Engineer: The surface this nanobody covers spans loop, strand and helix residues of a DUF2314 domain-containing protein from Sphingomonadales. Both chains are numbered sequentially, with no antibody numbering scheme.

Target: MKRAHLALAFALALTALPLSAAPQDTRQRDDIAPLSIDKDDRAMNAARAEARRTLPAFLALLANPPEGTGGYAIKFPLEGWEHIWVNELEIDGKVIVGQLANYPEQDGYEIGQSVRVPISQITDWGYRSAKGVMQGHFTTRVLLTRIAPADAAQIRDDMGWSE

Starting binder: EVQLVESGGGLVQTGDSLRLSCAASGSIFRSGIMAWFRQAPGKQRELVARVSSSGIAKYADFAKVRFTISRDTAKQTVYLQMSSLRPEDTAVYYCAVQFDGLQYWGQGTQVTVSS

Here is the predicted structure of the unmutated complex.
């Protein structure tokens, strides 16, 4: 596996990536979330569907990044339930290799840990255009409607999104 | 505006205790995961501890016994209580908040532990 790819940095030890065998931490369940996401959440499901519909275009960009673009990331359900972002992406057939970009709630995982994500499991994507505008982040756009308006406005501004 | 301001760093001796504070402005503090990272000279930035919006804390292995993270939602502040400090704990300590893959950093506070 190459250590470098077009605009992508990747360092991978040849040792097998561990499968999570860590004991489940029951204190990480829904009782901790003031912004809980229901599995029947229509807005989130629509956002994930749009991300999946547009994913082939994102993958084409990832494979041959235009000059000035960056910040390529994907989101997937770690262990089937913890939706988490992954950066430092490299395409390896039908799998994306990258590093966990969030603080994992689950035991046995750490931020920066290498992971292999089947493309079929991707639920969102993002990258910044050459003008610095964040593209994608369809689920993020939904979540911003569910927090304080002043915070949402700041985050939209940081992403280069109009109010 | 989301801003994170660390305080409480300084020069201490081996075996001392030190409490770091991170004051957050903006309301994403309530929804976000708060964390402390550290970066020693010539090393990569590494996670020390994190605490979820509901108060569930997790620690790096080196921190589990000697450090405690806590948050005060009413004051929008996160703390790192460090005990039994060692020279290898010398680093710049950074506060961070993460919301859905978006990460905001403070400017850092220096902790120096002399032998």
């Amino acid at each position: 596996m190459k250590r470098a790819h077009l605009a992508l940095a990747f360092a991978l030890a040849l040792t097998a990536l561990p499968l999570s065998a860590a004991p489940q931490d029951t204190r990480q369940r829904d009782d901790i979330a003031p912004l809980s996401i229901d599995k029947d959440d229509r807005a989130m499901n629509a956002a994930r569907a749009e991300a999946r519909r547009t994913l082939p275009a994102f993958l084409a960009l990832l494979a041959n990044p235009p000059e000035g673009t960056g910040g390529y990331a994907i989101k997937f359900p770690l262990e089937g339930w913890e939706h988490i972002w992954v950066n430092e992406l490299e395409i390896d057939g039908k799998v994306i290799v990258g590093q966990l970009a969030n603080y994992p709630e689950q035991d046995g995982y750490e931020i920066g840990q290498s992971v292999r994500v089947p493309i079929s499991q991707i639920t969102d994507w993002g990258y910044r255009s050459a003008k610095g505008v964040m593209q994608g982040h369809f689920t993020t756009r939904v979540l911003l409607t569910r927090i304080a308006p002043a915070d949402a406005a700041q985050i939209r501004d940081d992403m280069g999104w109009s109010e | 505006e989301v801003q994170l301001v660390e305080s409480g760093g300084g020069l201490v001796q081996t075996g001392d205790s030190l409490r770091l504070s991170c004051a957050a402005s903006g309301s994403i503090f309530r929804s976000g995961i708060m964390a402390w990272f550290r970066q020693a000279p010539g090393k990569q930035r590494e996670l020390v501890a994190r605490v979820s919006s509901s108060g569930i804390a997790k620690y790096a292995d080196f921190a589990k016994v000697r450090f405690t993270i806590s948050r005060d939602t009413a004051k929008q502040t996160v703390y790192l209580q460090m005990s039994s400090l060692r020279p290898e704990d010398t680093a710049v300590y950074y506060c961070a908040v993460q919301f859905d893959g978006l990460q905001y950093w403070g400017q850092g506070t220096q902790v120096t532990v002399s032998s």

Analyst: The binder's CDR2 lies along the target's P104 to D107 loop, next to target Y103, while CDR3 reaches target W85 and the helical residues L143, I155 and M159. All structures and binding effects here are computed, not measured.

Engineer: The first trial changes G to V at position 101 in CDR3, where the glycine only grazes target W85 and N102. Does that weaken or strengthen the grip?

Analyst: It strengthens the predicted grip, and this becomes the current lead. The binder shifts and V101 packs against target W85 and H137, probably covering aromatic surface that glycine leaves bare.

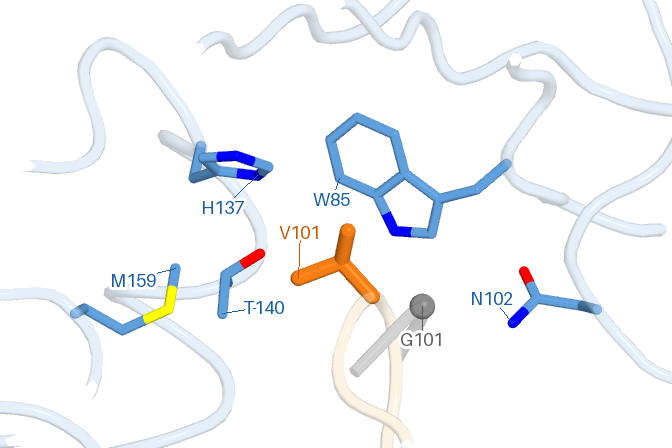
Binder G to V at position 101 near target W85 and H137, with the old side chain gray, the new one orange and target residues blue. The close-ups each come from a single predicted structure, whose polar contacts are dashed; the text follows the consensus of the predictions, so the two can differ.

Engineer: Next come F to T at position 99 and L to Y at 102. In CDR3, F99 rests on target L143 and I147, and L102 on I155 and M159. Do these substitutions weaken the interaction?

Analyst: Yes, the predicted interaction is far weaker, with no reliable pose. Both bring hydroxyls to nonpolar surfaces, which may be costly, but their effects can't be separated.

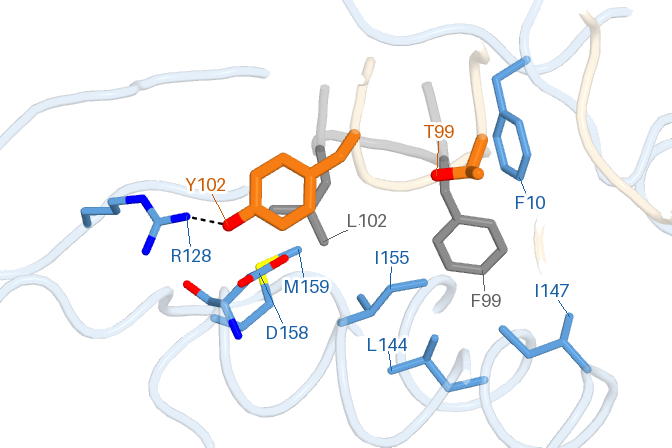
Binder F to T at position 99 and L to Y at 102, with target I147, I155 and M159.

Engineer: Take S to R at position 54, F to Y at 99 and Q to V at 103. Binder S54, in CDR2, has no steady contact, F99 touches target L143 and I147, and binder Q103 hydrogen-bonds to target Y103. Gain or loss?

Analyst: A large predicted loss, and the binder can't be placed confidently. Burying tyrosine's hydroxyl or removing glutamine's hydrogen bond could contribute, but no substitution is isolated.

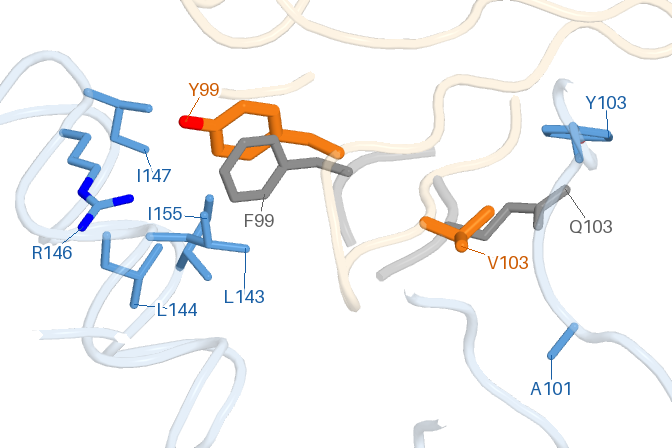
Binder F to Y at position 99 and Q to V at 103, with target Y103, L143 and I147.

Engineer: Does A to P at position 96 reduce affinity? That alanine, at the base of CDR3, makes no lasting contact.

Analyst: No, predicted affinity holds steady, so the current lead stays. The pose shifts, but the proline only brushes target Y103, apparently adding little.

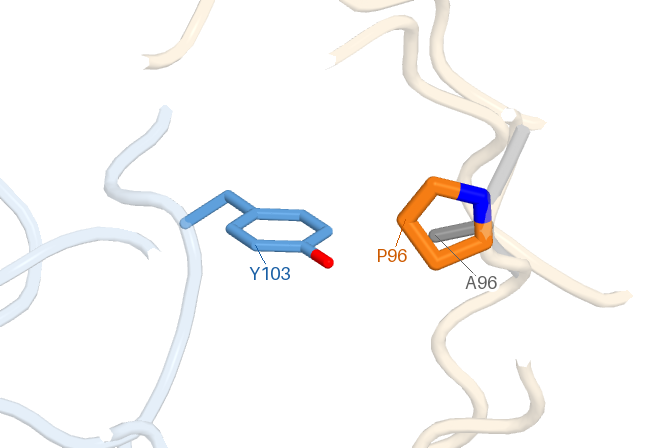
Binder A to P at position 96 beside target Y103.

Engineer: How would binding shift with R to S at position 50 and V to K at 101? In CDR2, R50 packs on target Y103 and hydrogen-bonds to P104's backbone, while V101 touches target W85 and H137.

Analyst: It is predicted to weaken. K101 keeps both partners, but S50 loses its hold. The binder moves, breaking its K58 salt bridge to target D107 and its Q98 hydrogen bond to target N102. Lost bulk at 50 or added charge at 101 could be responsible.

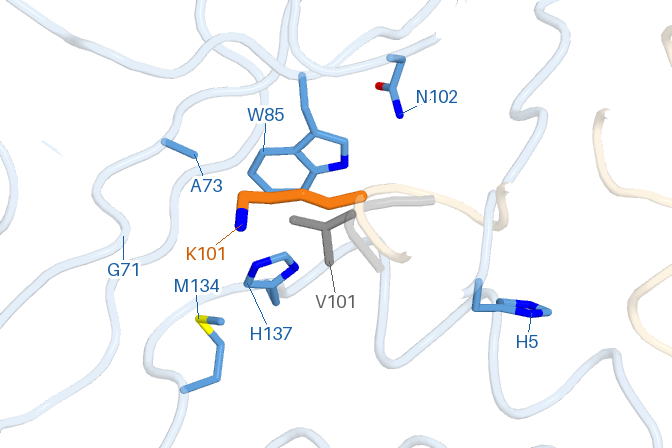
Binder V to K at position 101, with target W85 and H137.

Engineer: Would I to T at position 33 and S to R at 54 make the binder better? I33, in CDR1, lies against target Y103, and S54 has no regular partner.

Analyst: Yes, by prediction, and both enter the current lead. T33 still packs on target Y103. In the shifted pose, binder R54 forms a salt bridge with target E105, and binder S52 hydrogen-bonds to it. Satisfying that carboxylate plausibly helps, though threonine may share the credit.

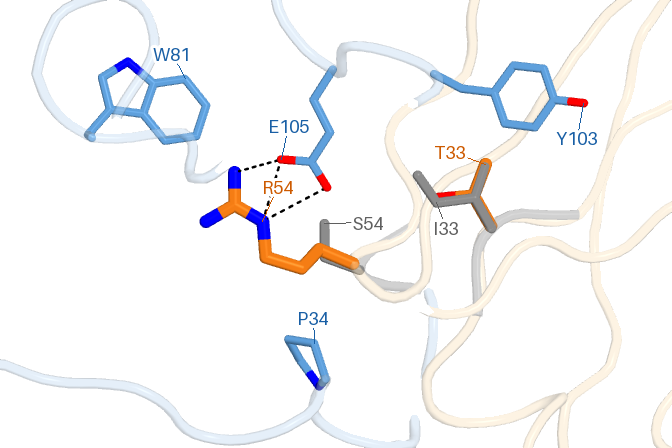
Binder I to T at position 33 and S to R at 54, with target Y103 and E105.

Engineer: Now L to F at position 102 and Q to E at 103. Binder L102 touches target I155, while binder Q103 packs on target F10 and hydrogen-bonds to Y103. Is the grip weaker or stronger?

Analyst: The modelled grip is stronger, and both carry forward. Binder E103 keeps the hydrogen bond, and F102 spans target L6, T140, I155 and M159. The ring may fill that largely nonpolar patch better, but neither substitution is tried alone.

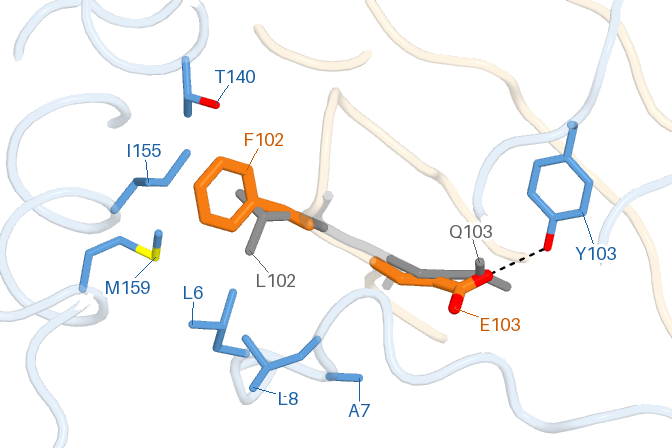
Binder L to F at position 102 and Q to E at 103, with target L6, Y103, I155 and M159.

Engineer: Do R to S at position 54 and V to G at 101 weaken the interaction? R54 pairs with target E105, and V101 sits on target W85 and H137.

Analyst: Yes, the computed interaction is much weaker. S54 hardly reaches E105, G101 only skims its neighbors, and binder T33 slips off target Y103. Losing a salt bridge and a packing side chain together probably loosens both loops.

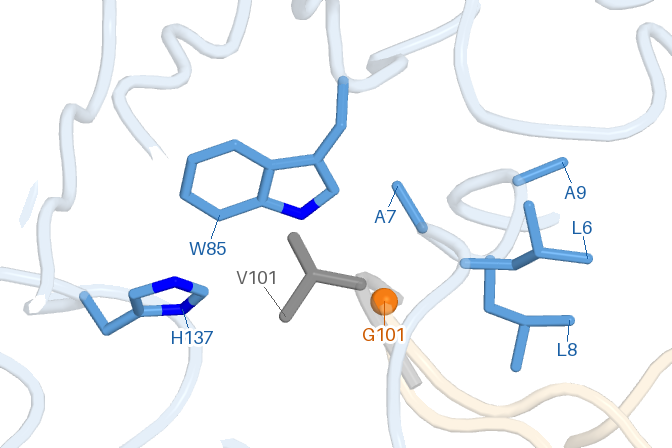
Binder V to G at position 101, with target L6, W85 and H137.

Engineer: Consider S to N at position 52, Y to V at 59 and F to L at 99. S52 hydrogen-bonds to target E105, Y59 in CDR2 has no stable contact, and F99 packs on target L143 and I147. Is that a gain or a loss?

Analyst: A predicted loss. N52 scarcely meets E105, and neither V59 nor L99 holds a contact. Leucine may lack the ring's reach, though the missing hydrogen bond could matter too.

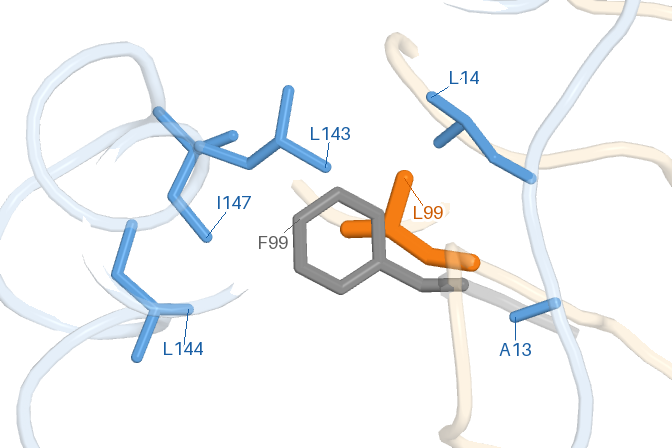
Binder F to L at position 99, with target L143 and I147.

Engineer: I56, in CDR2, leans on target E105. Does I to V at position 56 reduce affinity?

Analyst: No, modelled affinity is about the same, and the current lead stands. Valine still packs on E105, so the extra carbon seems dispensable.

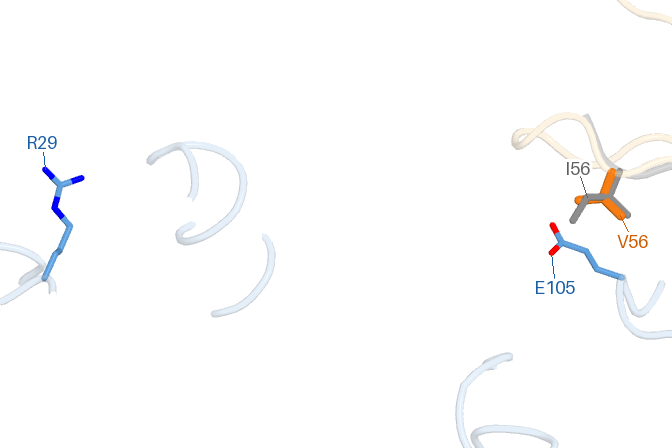
Binder I to V at position 56, with target R29 and E105.

Engineer: How would binding shift with G to S at position 32, R to F at 50 and I to V at 56? G32, in CDR1, has no steady partner, and I56 touches target E105. R50 packs on target Y103, hydrogen-bonds to P104's backbone and forms a salt bridge with E110.

Analyst: It is expected to strengthen, and all three join the current lead. F50 packs on target Y103 and P104, and binder A35 and L47 close in on Y103. S32 makes no lasting contact and V56 stays on E105. Enclosing the tyrosine plausibly outweighs arginine's polar bonds, although the phenylalanine isn't isolated.

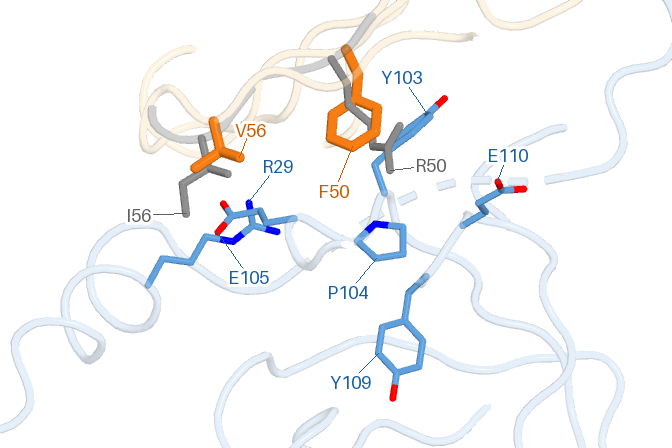
Binder R to F at position 50 and I to V at 56, with target Y103, P104 and E105.

Engineer: F99 now rests on target I147 and I155. Would F to N at position 99 improve the binder?

Analyst: No, the prediction is far worse, with no dependable pose. This substitution comes alone, and a small polar amide probably cannot replace a ring against two isoleucines.

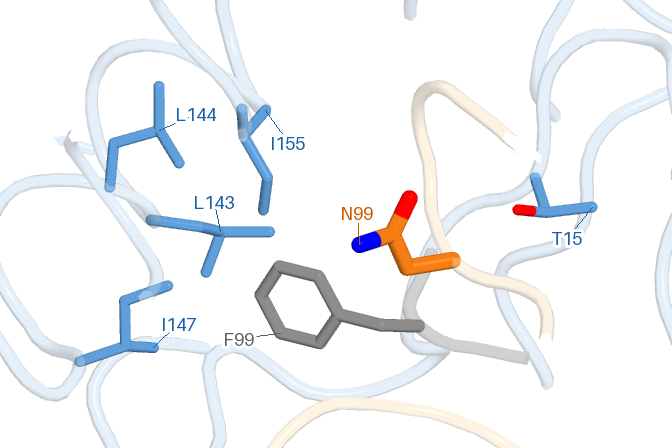
Binder F to N at position 99, with target L143, I147 and I155.

Engineer: Take R to S at position 54, where arginine pairs with target E105, and V to S at 101, where valine touches target W85 and H137. Does the grip weaken or strengthen?

Analyst: Neither, the predicted grip is essentially unchanged, so the current lead remains. S54 hydrogen-bonds to E105 and S101 packs on W85. The salt bridge thus looks replaceable here. The contrast with the earlier serine and glycine pair may reflect having a side chain at 101, but the parent design also differs.

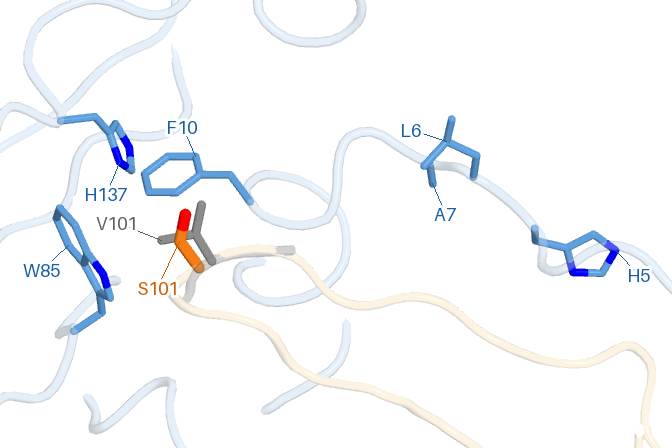
Binder V to S at position 101, with target W85 and H137.

Engineer: Binder Y104, at the end of CDR3, grazes target I155. Does Y to E at position 104 weaken the interaction?

Analyst: No, the computed interaction is essentially unaffected, and the tyrosine stays. Glutamate finds no steady partner, suggesting this position contributes little.

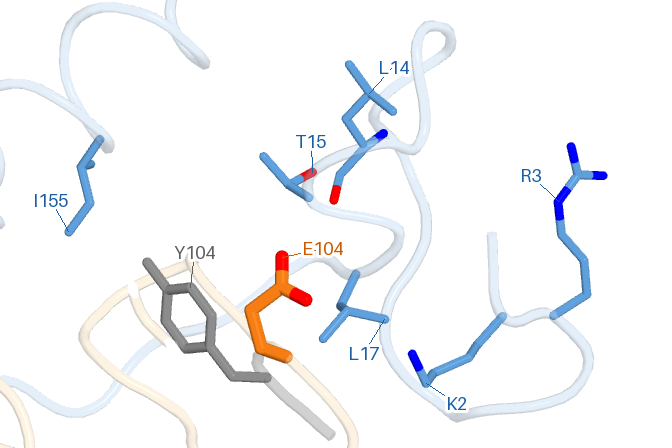
Binder Y to E at position 104, with target R3 and I155.

Engineer: In CDR1, I28 packs on target I147. Is I to V at position 28 a gain or a loss?

Analyst: A wash in the predictions, so it isn't kept. V28 only brushes target I147 and D151. A new backbone hydrogen bond between binder E103 and target A7 may offset the lost packing.

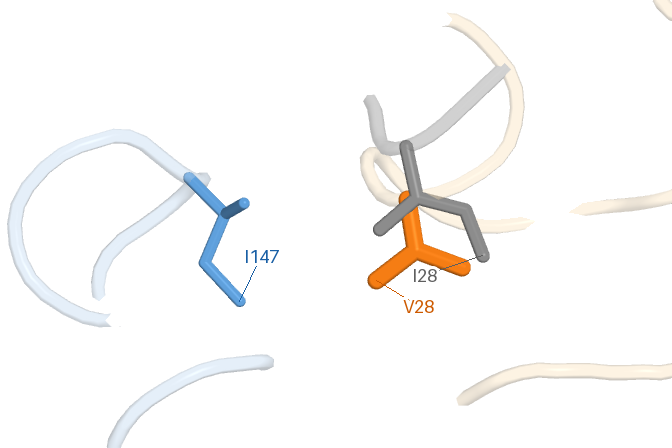
Binder I to V at position 28 beside target I147.

Engineer: Does V to T at position 56 reduce affinity? The valine lies against target E105.

Analyst: No, predicted affinity stays level, leaving the current lead in place. Threonine keeps the packing and adds a hydrogen bond to E105, which may merely replace one with water.

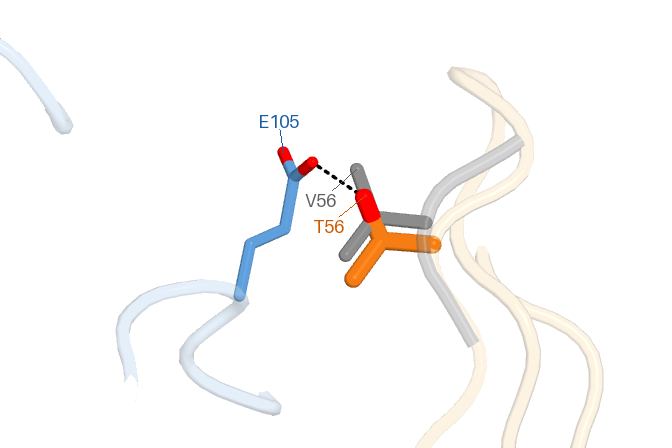
Binder V to T at position 56 beside target E105.

Engineer: How would binding shift with R to Y at position 30 and F to I at 102? R30, in CDR1, has no regular contact, while F102 covers target L6, T140, I155 and M159.

Analyst: It is predicted to stay about the same, and neither is adopted. Y30 also lacks a partner. I102 keeps only target I155 and M159, so a nonpolar side chain on those two may suffice.

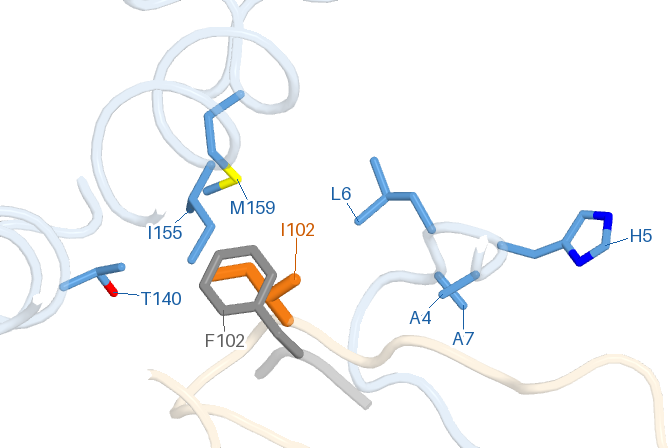
Binder F to I at position 102, with target L6, T140, I155 and M159.

Engineer: Which design is best overall?

Analyst: The one from the trial that introduces S32, F50 and V56, which also carries T33, R54, V101, F102 and E103. Its modelled interface is confident, and its predicted binding is far better than the start's.

Final binder: EVQLVESGGGLVQTGDSLRLSCAASGSIFRSSTMAWFRQAPGKQRELVAFVSSRGVAKYADFAKVRFTISRDTAKQTVYLQMSSLRPEDTAVYYCAVQFDVFEYWGQGTQVTVSS

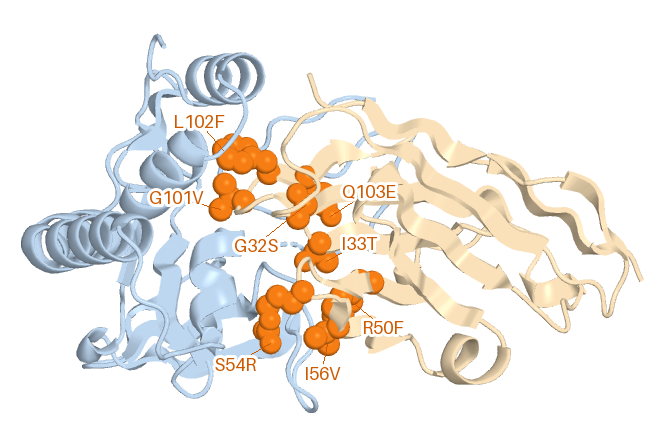
The final complex, with the target pale blue, the binder pale orange and side chains that differ from the start as orange spheres.

Engineer: What does this target want from a binder?

Analyst: The predictions favor nonpolar cover from CDR3: phenylalanine at 99 against target I147 and I155, a sizeable hydrophobic residue at 102 against I155 and M159, and a small side chain such as valine at 101 against W85. Binder D100 pairs with target K75 and hydrogen-bonds to W85 and T140, though no trial varies it.

They also favor surrounding target Y103 with binder T33, A35, F37, L47 and F50, with a hydrogen bond from position 103. Target E105 suits hydrogen-bond donors at binder positions 52 and 54, while 56 accepts isoleucine, valine or threonine.

Above all, they argue against replacing F99, since every variant without it fares worse, and against glycine at 101. Serine at 50 with lysine at 101 is also disfavored, as a pair.